# A nanobody against the helices and loop of a DinB protein

The nanobody covers a patch of helices and an adjoining loop on its target, a DinB superfamily protein from Chitinophaga. The helices present small polar and nonpolar side chains among charged ones, while the loop offers prolines and exposed backbone. All structures and outcomes here are computed predictions, and none comes from an experiment.

Target sequence: MSAAIKIIRRSREQLVELIDRTSVNQLNKIPQGFRNNIIWNIGHLLVALEGITYRRAGLPLNVDPVLVTRYGKGSIPAGDTDENEIAEIKSLLVSSIDCIEVCYMREGFANYTPWTTSQGFELPDIDAALAFGAYHEGLHSNCIDTLLKFIQ

Starting nanobody: QVQLQESGGGLVQAGGSLRLSCAASGNTRGIYRTGWYRQAPGKEREFVAGILQYGITFYADSVKGRFTISRDNAKNTVYLQMNSLKPEDTAVYYCAVLVRISPSTAETERYWGQGTQVTVSS

Folding the sequences together gives this model.
């Protein structure tokens, strides 16, 4: 199993635990000076990894198009994420990684289209994409940790 | 275009079981995710269970251990086996699918079934 997939999975398990111990109101709170909230960062990790992997390989995403619009790069919260959407996001945090792992083991990402991120990371194949995915989990985990300090 | 037909709903005593079916017709080759949702009177529609590519399943916490989603690809049908039913499971159950729109864009559309009533009496 890829080390990157193991790291991402552990990060997703921690996000599931965070949702379990954080109220809907806290997940949705946008503290003064911030552009988004905890649930946006969690939803963003879910949809972004689908784009970095499946979309760049010409494969369909496992997430609803509504989630892609709401949590994709460049979006901001346009209102509260309700309990039902939080539950759906939570249910996909780890299962989406299980699906990526099966696709990876079956060489389903073989037709990956190389690209460079807006930050200048060159992603020529799925292995580079997954390594970047692990890094990206860390970026948004730090955003979440910071937000947590301001919602108490 | 995809058409979905739910069946298997009905009235059942608490502790009982039902099996819901979601039969898909039309452009079914593009379906890569099927899910079950439910809506109780006075409540918003909520996620129940889903099945992804490769048969990976995922469940709402409220139904884990009691409900099982499965797929029969030969029949283009997804099932929801509901065991240990509780009055709180009373709702209209909807199936929904995500369908790949284009091989070149990885964009998807969601299609809904009409719903089937499940009533669990205490």
């Amino acid at each position: 199993m890829s080390a990157a997939i193991k790291i991402i999975r552990r990060s997703r398990e921690q996000l599931v635990e965070l949702i379990d111990r954080t109220s809907v109101n806290q997940l949705n709170k946008i503290p003064q000076g911030f552009r988004n909230n905890i649930i946006w960062n969690i939803g963003h990790l879910l949809v972004a990894l689908e784009g970095i992997t499946y979309r760049r390989a010409g494969l369909p995403l496992n997430v609803d198009p509504v989630l892609v619009t709401r949590y994709g790069k460049g979006s901001i919260p346009a209102g509260d994420t309700d309990e039902n959407e939080i539950a759906e996001i939570k249910s996909l945090l780890v299962s989406s990684i299980d699906c990526i792992e099966v696709c990876y083991m079956r060489e389903g990402f073989a037709n990956y289209t190389p690209w460079t991120t807006s930050q200048g990371f060159e992603l020529p194949d799925i292995d580079a994409a997954l390594a970047f995915g692990a890094y990206h989990e860390g970026l948004h985990s730090n955003c979440i940790d910071t937000l947590l300090k301001f919602i108490q | 275009q995809v058409q979905l037909q739910e069946s298997g709903g009905g009235l059942v005593q608490a502790g009982g079981s039902l099996r819901l079916s979601c039969a898909a017709s039309g452009n079914t080759r593009g379906i890569y995710r099927t899910g079950w949702y439910r809506q109780a009177p006075g409540k918003e529609r909520e996620f129940v269970a889903g099945i992804l590519q490769y048969g990976i399943t995922f469940y709402a916490d409220s139904v884990k251990g009691r409900f099982t989603i499965s797929r029969d690809n030969a029949k283009n049908t997804v099932y929801l086996q509901m065991n240990s039913l509780k009055p709180e499971d009373t709702a209209v159950y909807y199936c929904a699918v995500l369908v790949r729109i284009s091989p070149s864009t990885a964009e998807t559309e969601r299609y809904w079934g009409q719903g089937t009533q499940v009533t669990v009496s205490s």

At the outset, the binder's CDR2 lies along the target helix from S91 to R106, while CDR1 and CDR3 meet the target loop around P60 to D64. Each mutant is compared with the parent sequence, meaning the best design up to that point.

## CDR2 on the helix, CDR1 beside it

The F58L mutant ranks lower than the parent sequence. In CDR2, both phenylalanine and leucine rest against target S91 and L92, so the broad ring may simply cover that surface better. Elsewhere, binder Q53 gains a hydrogen bond to the target P60 backbone, and binder A106 leaves target R55.

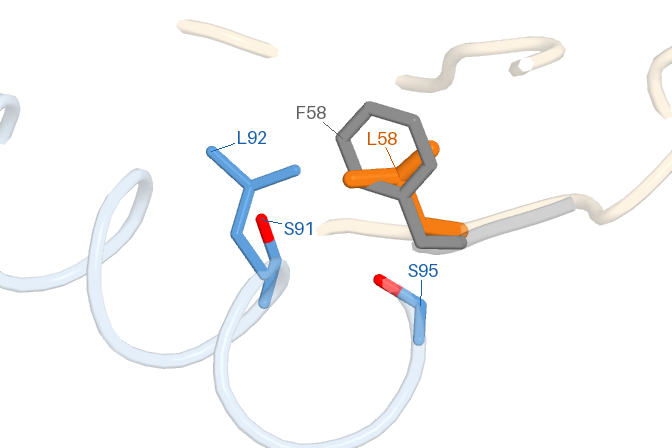
F58L is shown near target S91, L92 and S95, with the old side chain gray, the new one orange and target residues blue. Only one of the repeated predictions is pictured each time, with dashes for its possible hydrogen bonds; the text goes by what most predictions agree on, which may be fewer bonds.

Y59A, next door in CDR2, is predicted to be tolerated. Either side chain only grazes target S91, which suggests the ring contributes little. Binder Y54 loses its contact with target C99 at no evident cost. The parent sequence stays, as it does whenever a mutant merely ties.

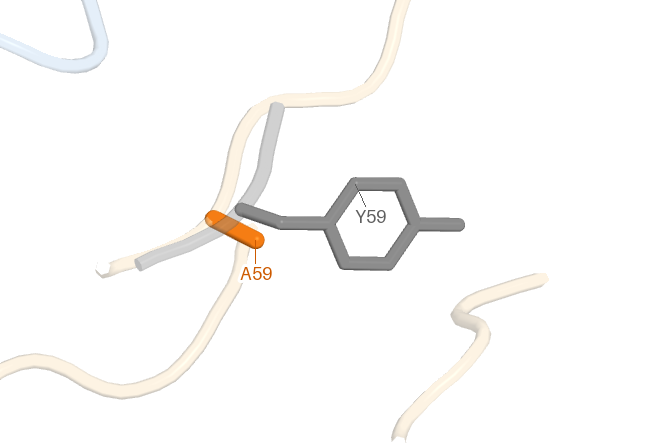
Y59A is shown with no target residue near enough to draw.

I56M+P103Q is strongly disfavored by the calculation. In the parent sequence, I56 of CDR2 nestles against target S95, D98 and C99, while P103 of CDR3 just brushes target G58. The mutant cannot be placed reliably on the target, so its contacts are unknown. Losing either a compact branched side chain or a loop-stiffening proline could be responsible.

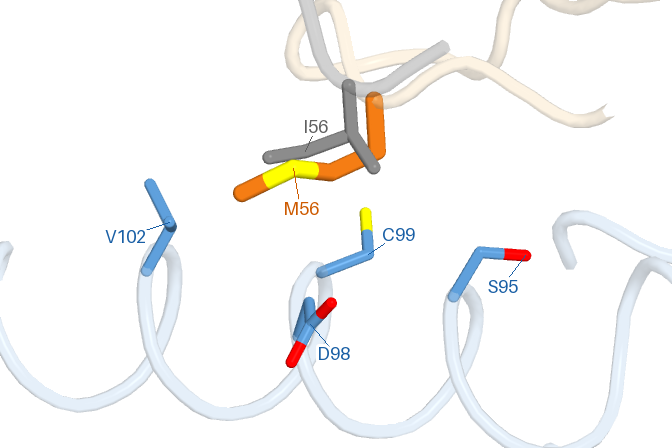
I56M is shown with target S95, D98, C99 and V102.

R33K, in CDR1, ranks about level with the parent sequence. Lysine keeps arginine's hydrogen bond to the target N62 backbone and also leans on that residue, but the salt bridge moves from target E88 to D64. One acidic partner apparently replaces the other. As with F58L, binder Q53 bonds to the target P60 backbone and binder A106 leaves target R55.

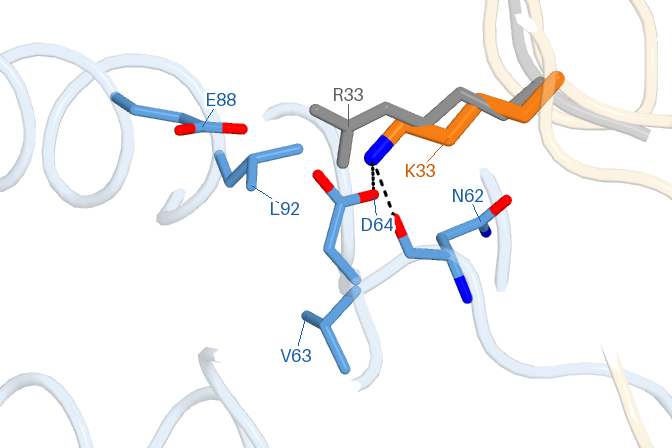
R33K is shown among target N62, V63, D64, E88 and L92.

Y59H makes no appreciable difference by the score. Histidine, like tyrosine and alanine, hardly reaches target S91, supporting the idea that this CDR2 position is peripheral.

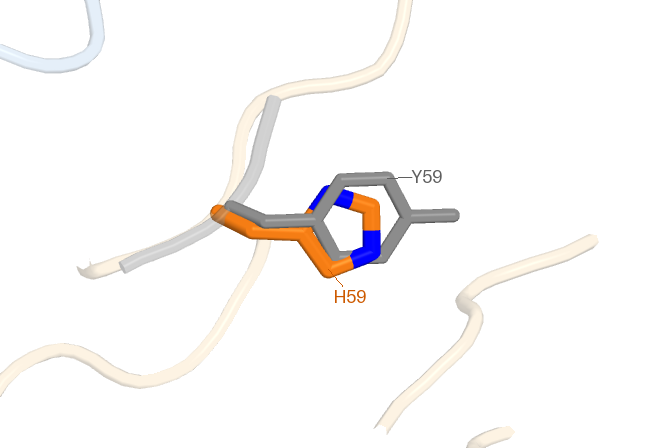
Y59H appears alone, since no target residue lies close enough to draw.

## CDR3 and the target loop

T34S+R100Q ranks higher and becomes the parent sequence. Position 34 in CDR1 has no lasting target contact before or after. In CDR3, glutamine stays against target P60 but gives up arginine's hydrogen bond to the target G58 backbone. These contacts do not explain the gain, and neither substitution can be credited alone.

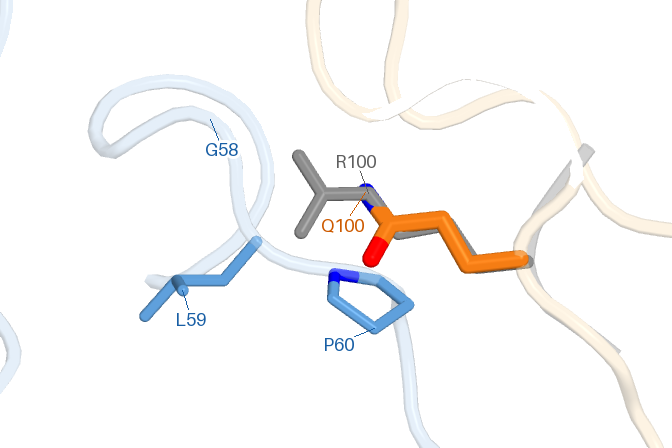
R100Q is shown beside target G58, L59 and P60.

A106V+T108K, both in CDR3, is inferior by the score. Originally, binder A106 skims target L59, and binder T108 skims target P60 and P65. Valine now presses against target R55, and lysine against both prolines. Closer contact need not help: the added bulk may strain CDR3, or the added positive charge may be unwelcome in the region of target R55.

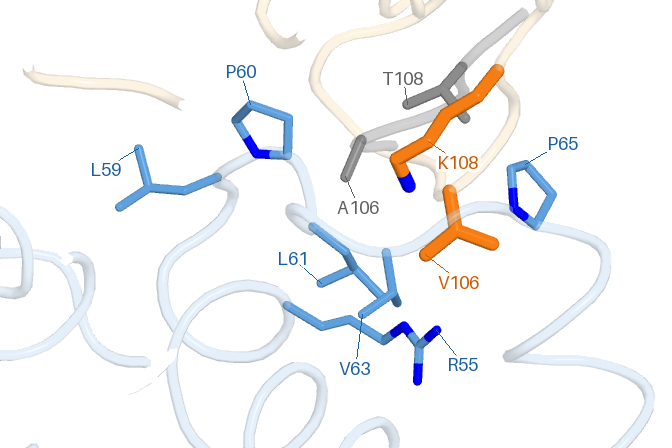
A106V+T108K is shown with target R55, L59, P60, L61, V63 and P65.

## Between the target loop and helix

L52N+Y59F, both in CDR2, is predicted to be severely damaging. Binder L52 spans target N62 on the loop and L92 and C99 on the helix, whereas asparagine makes only glancing contact with N62 and C99. Binder Q53, Y54 and I56 lose contacts with target N62, R106 and S95, respectively, although CDR3 gains packing on target D64 and P65. Since binder F59 remains peripheral and other substitutions there are tolerated, L52N is the likelier cause, though it is not tested alone.

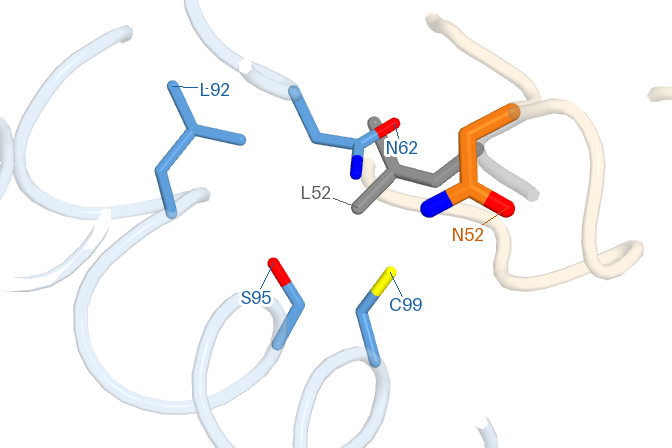
L52N is shown with target N62, L92, S95 and C99.

L52Y is favored by the calculation and is carried forward. Tyrosine keeps the contacts with target N62 and C99, trades L92 for S95, and forms hydrogen bonds to target S95 and the S96 backbone. A long ring with a polar tip seems to suit a site that is partly greasy and partly polar.

In the framework, binder Y37 gains packing and a hydrogen bond with target E88, and the binder R45 backbone bonds to target N84. In exchange, binder Y32 lets go of target L61, and binder Q53 loses its hydrogen bond to target N62.

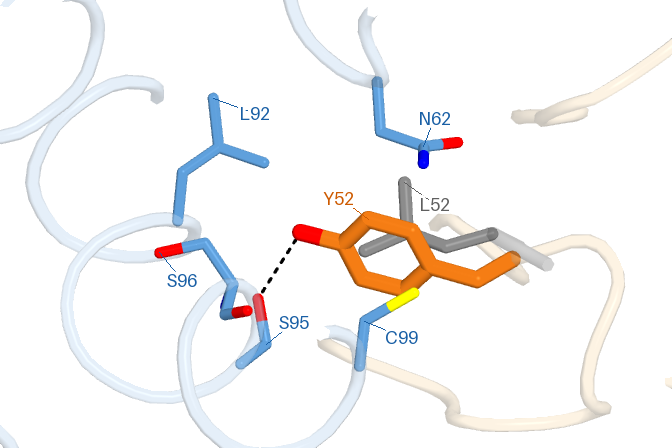
L52Y is shown with target N62, L92, S95, S96 and C99.

## The CDRs around the target loop

Y32N+E107D is superior by the score and gives the next parent sequence. In CDR1, asparagine stays on target P60 and recovers the hydrogen bond to the target L61 backbone. In CDR3, the shorter acid preserves the salt bridge with target R55. The recovered bond might help, but the two substitutions' contributions cannot be separated.

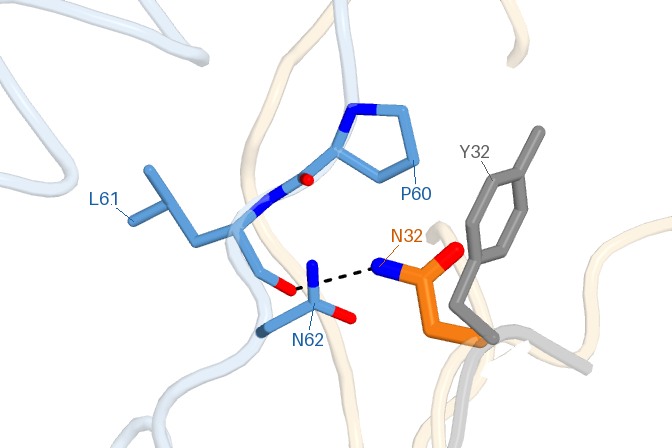
Y32N is shown against target P60, L61 and N62.

The calculation disfavors Y52V+L98M. Valine still touches target N62 and C99, but it lacks tyrosine's reach and hydroxyl, and the links to target S95 and S96 disappear. Binder Y37 also parts from target E88, and binder F47 from target S91. In CDR3, methionine covers target N62, V63 and D64 just as leucine does, so the contacts point toward position 52 without proving it responsible.

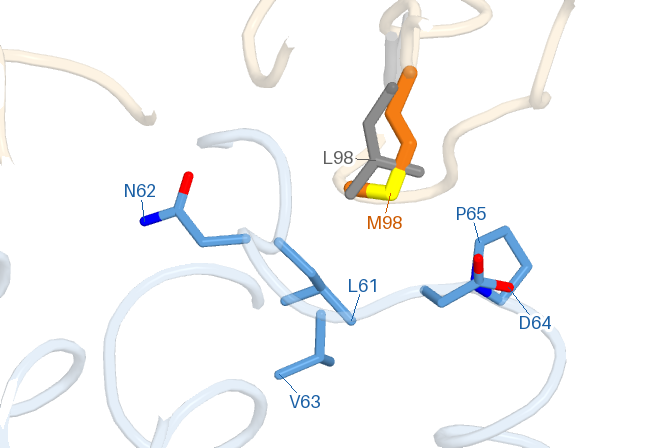
L98M is shown along target residues L61 through P65.

Q53T+Q100I ranks far lower than the parent sequence. Position 53 in CDR2 loses its faint contact with target N62, while isoleucine in CDR3 keeps glutamine's partner, target P60. The larger change is at binder A106, which shifts onto target P60, abandoning target R55 and L61 and its backbone-to-backbone hydrogen bond with L61. One or both of these beta-branched residues may disturb how CDR3 sits.

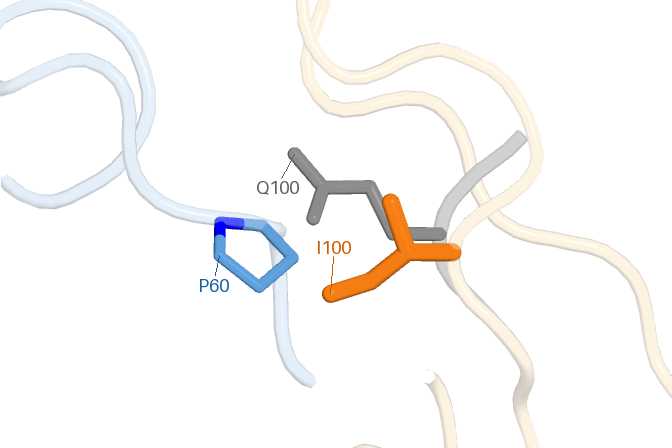
Q100I is shown next to target P60.

N32Y+Y52R is far inferior by the score, and the mutant has no trustworthy modelled placement. It replaces binder N32, which bonds to the target L61 backbone, and binder Y52, which bonds to target S95 and S96. Putting a charge at the partly nonpolar site near target C99 could be costly, but the larger residue at binder position 32 may also contribute.

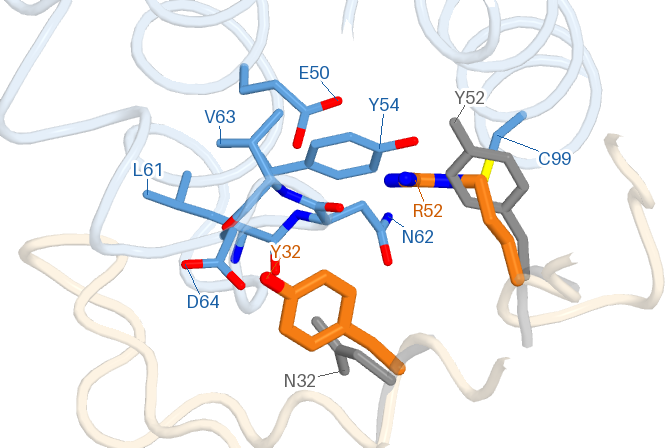
N32Y+Y52R is laid onto the parent sequence's pose, with target E50, Y54, L61 through D64, and C99 drawn.

## The helix edge and the loop backbone

Y54P, in CDR2, is predicted to be tolerated, leaving the parent sequence unchanged. Tyrosine lies across target C99, V102, C103 and R106, whereas proline reaches only C99 and V102. The outer contacts may be dispensable, or proline's rigidity may offset their loss.

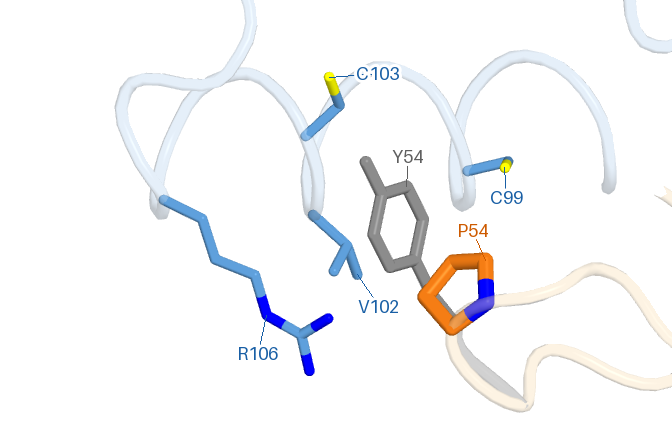
Y54P is shown with target C99, V102, C103 and R106.

N32Y+T108S is heavily disfavored by the calculation. In CDR1, tyrosine keeps the contact with target P60 and the bond to the L61 backbone, and adds packing on L61 and N62. That bond alone therefore cannot explain any preference for asparagine. In CDR3, threonine lightly touches target P60, L61, V63 and P65, and serine only P65. Binder L98 loses target V63, and binder A106 again loses its backbone bond to target L61. Tyrosine may crowd CDR3, or serine may support it less well.

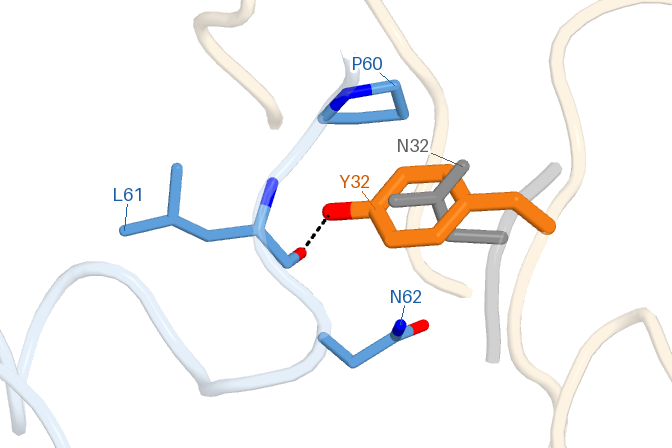
N32Y is shown beside target P60, L61 and N62.

## The interface as a whole

The best design carries Y32N+T34S+L52Y+R100Q+E107D. It ranks far higher than the starting nanobody, and its interface is predicted with confidence.

Final sequence: QVQLQESGGGLVQAGGSLRLSCAASGNTRGINRSGWYRQAPGKEREFVAGIYQYGITFYADSVKGRFTISRDNAKNTVYLQMNSLKPEDTAVYYCAVLVQISPSTADTERYWGQGTQVTVSS

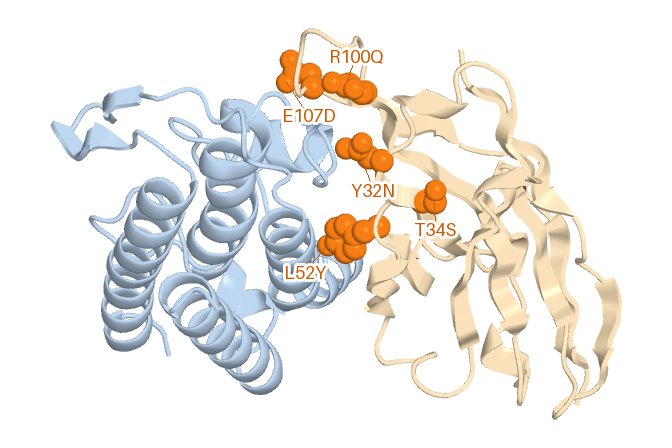
The final complex is shown with the target pale blue, the binder pale orange and side chains that differ from the start as orange spheres.

On the target helix, the predictions favor aromatic side chains from CDR2. These are tyrosine at binder position 52, spanning target N62 and C99 while bonding to S95 and S96, and phenylalanine at binder position 58, over target S91 and L92. Binder I56 is best retained, though the evidence comes from a double mutant.

On the target loop, the favored arrangement has neutral amides at binder positions 32 and 100 against target P60, nonpolar L98 along target N62 to D64, and small A106 pairing its backbone with target L61. An acid at binder position 107 meets target R55, while binder position 33 accepts arginine or lysine near the target's acids. Binder position 59 is permissive, and position 54 tolerates proline.

The predictions disfavor leucine at binder position 58. With the caution due to paired substitutions, they also argue against small or positively charged residues at position 52, added bulk at positions 106 and 108, and changes that pull the CDR3 backbone away from the target loop.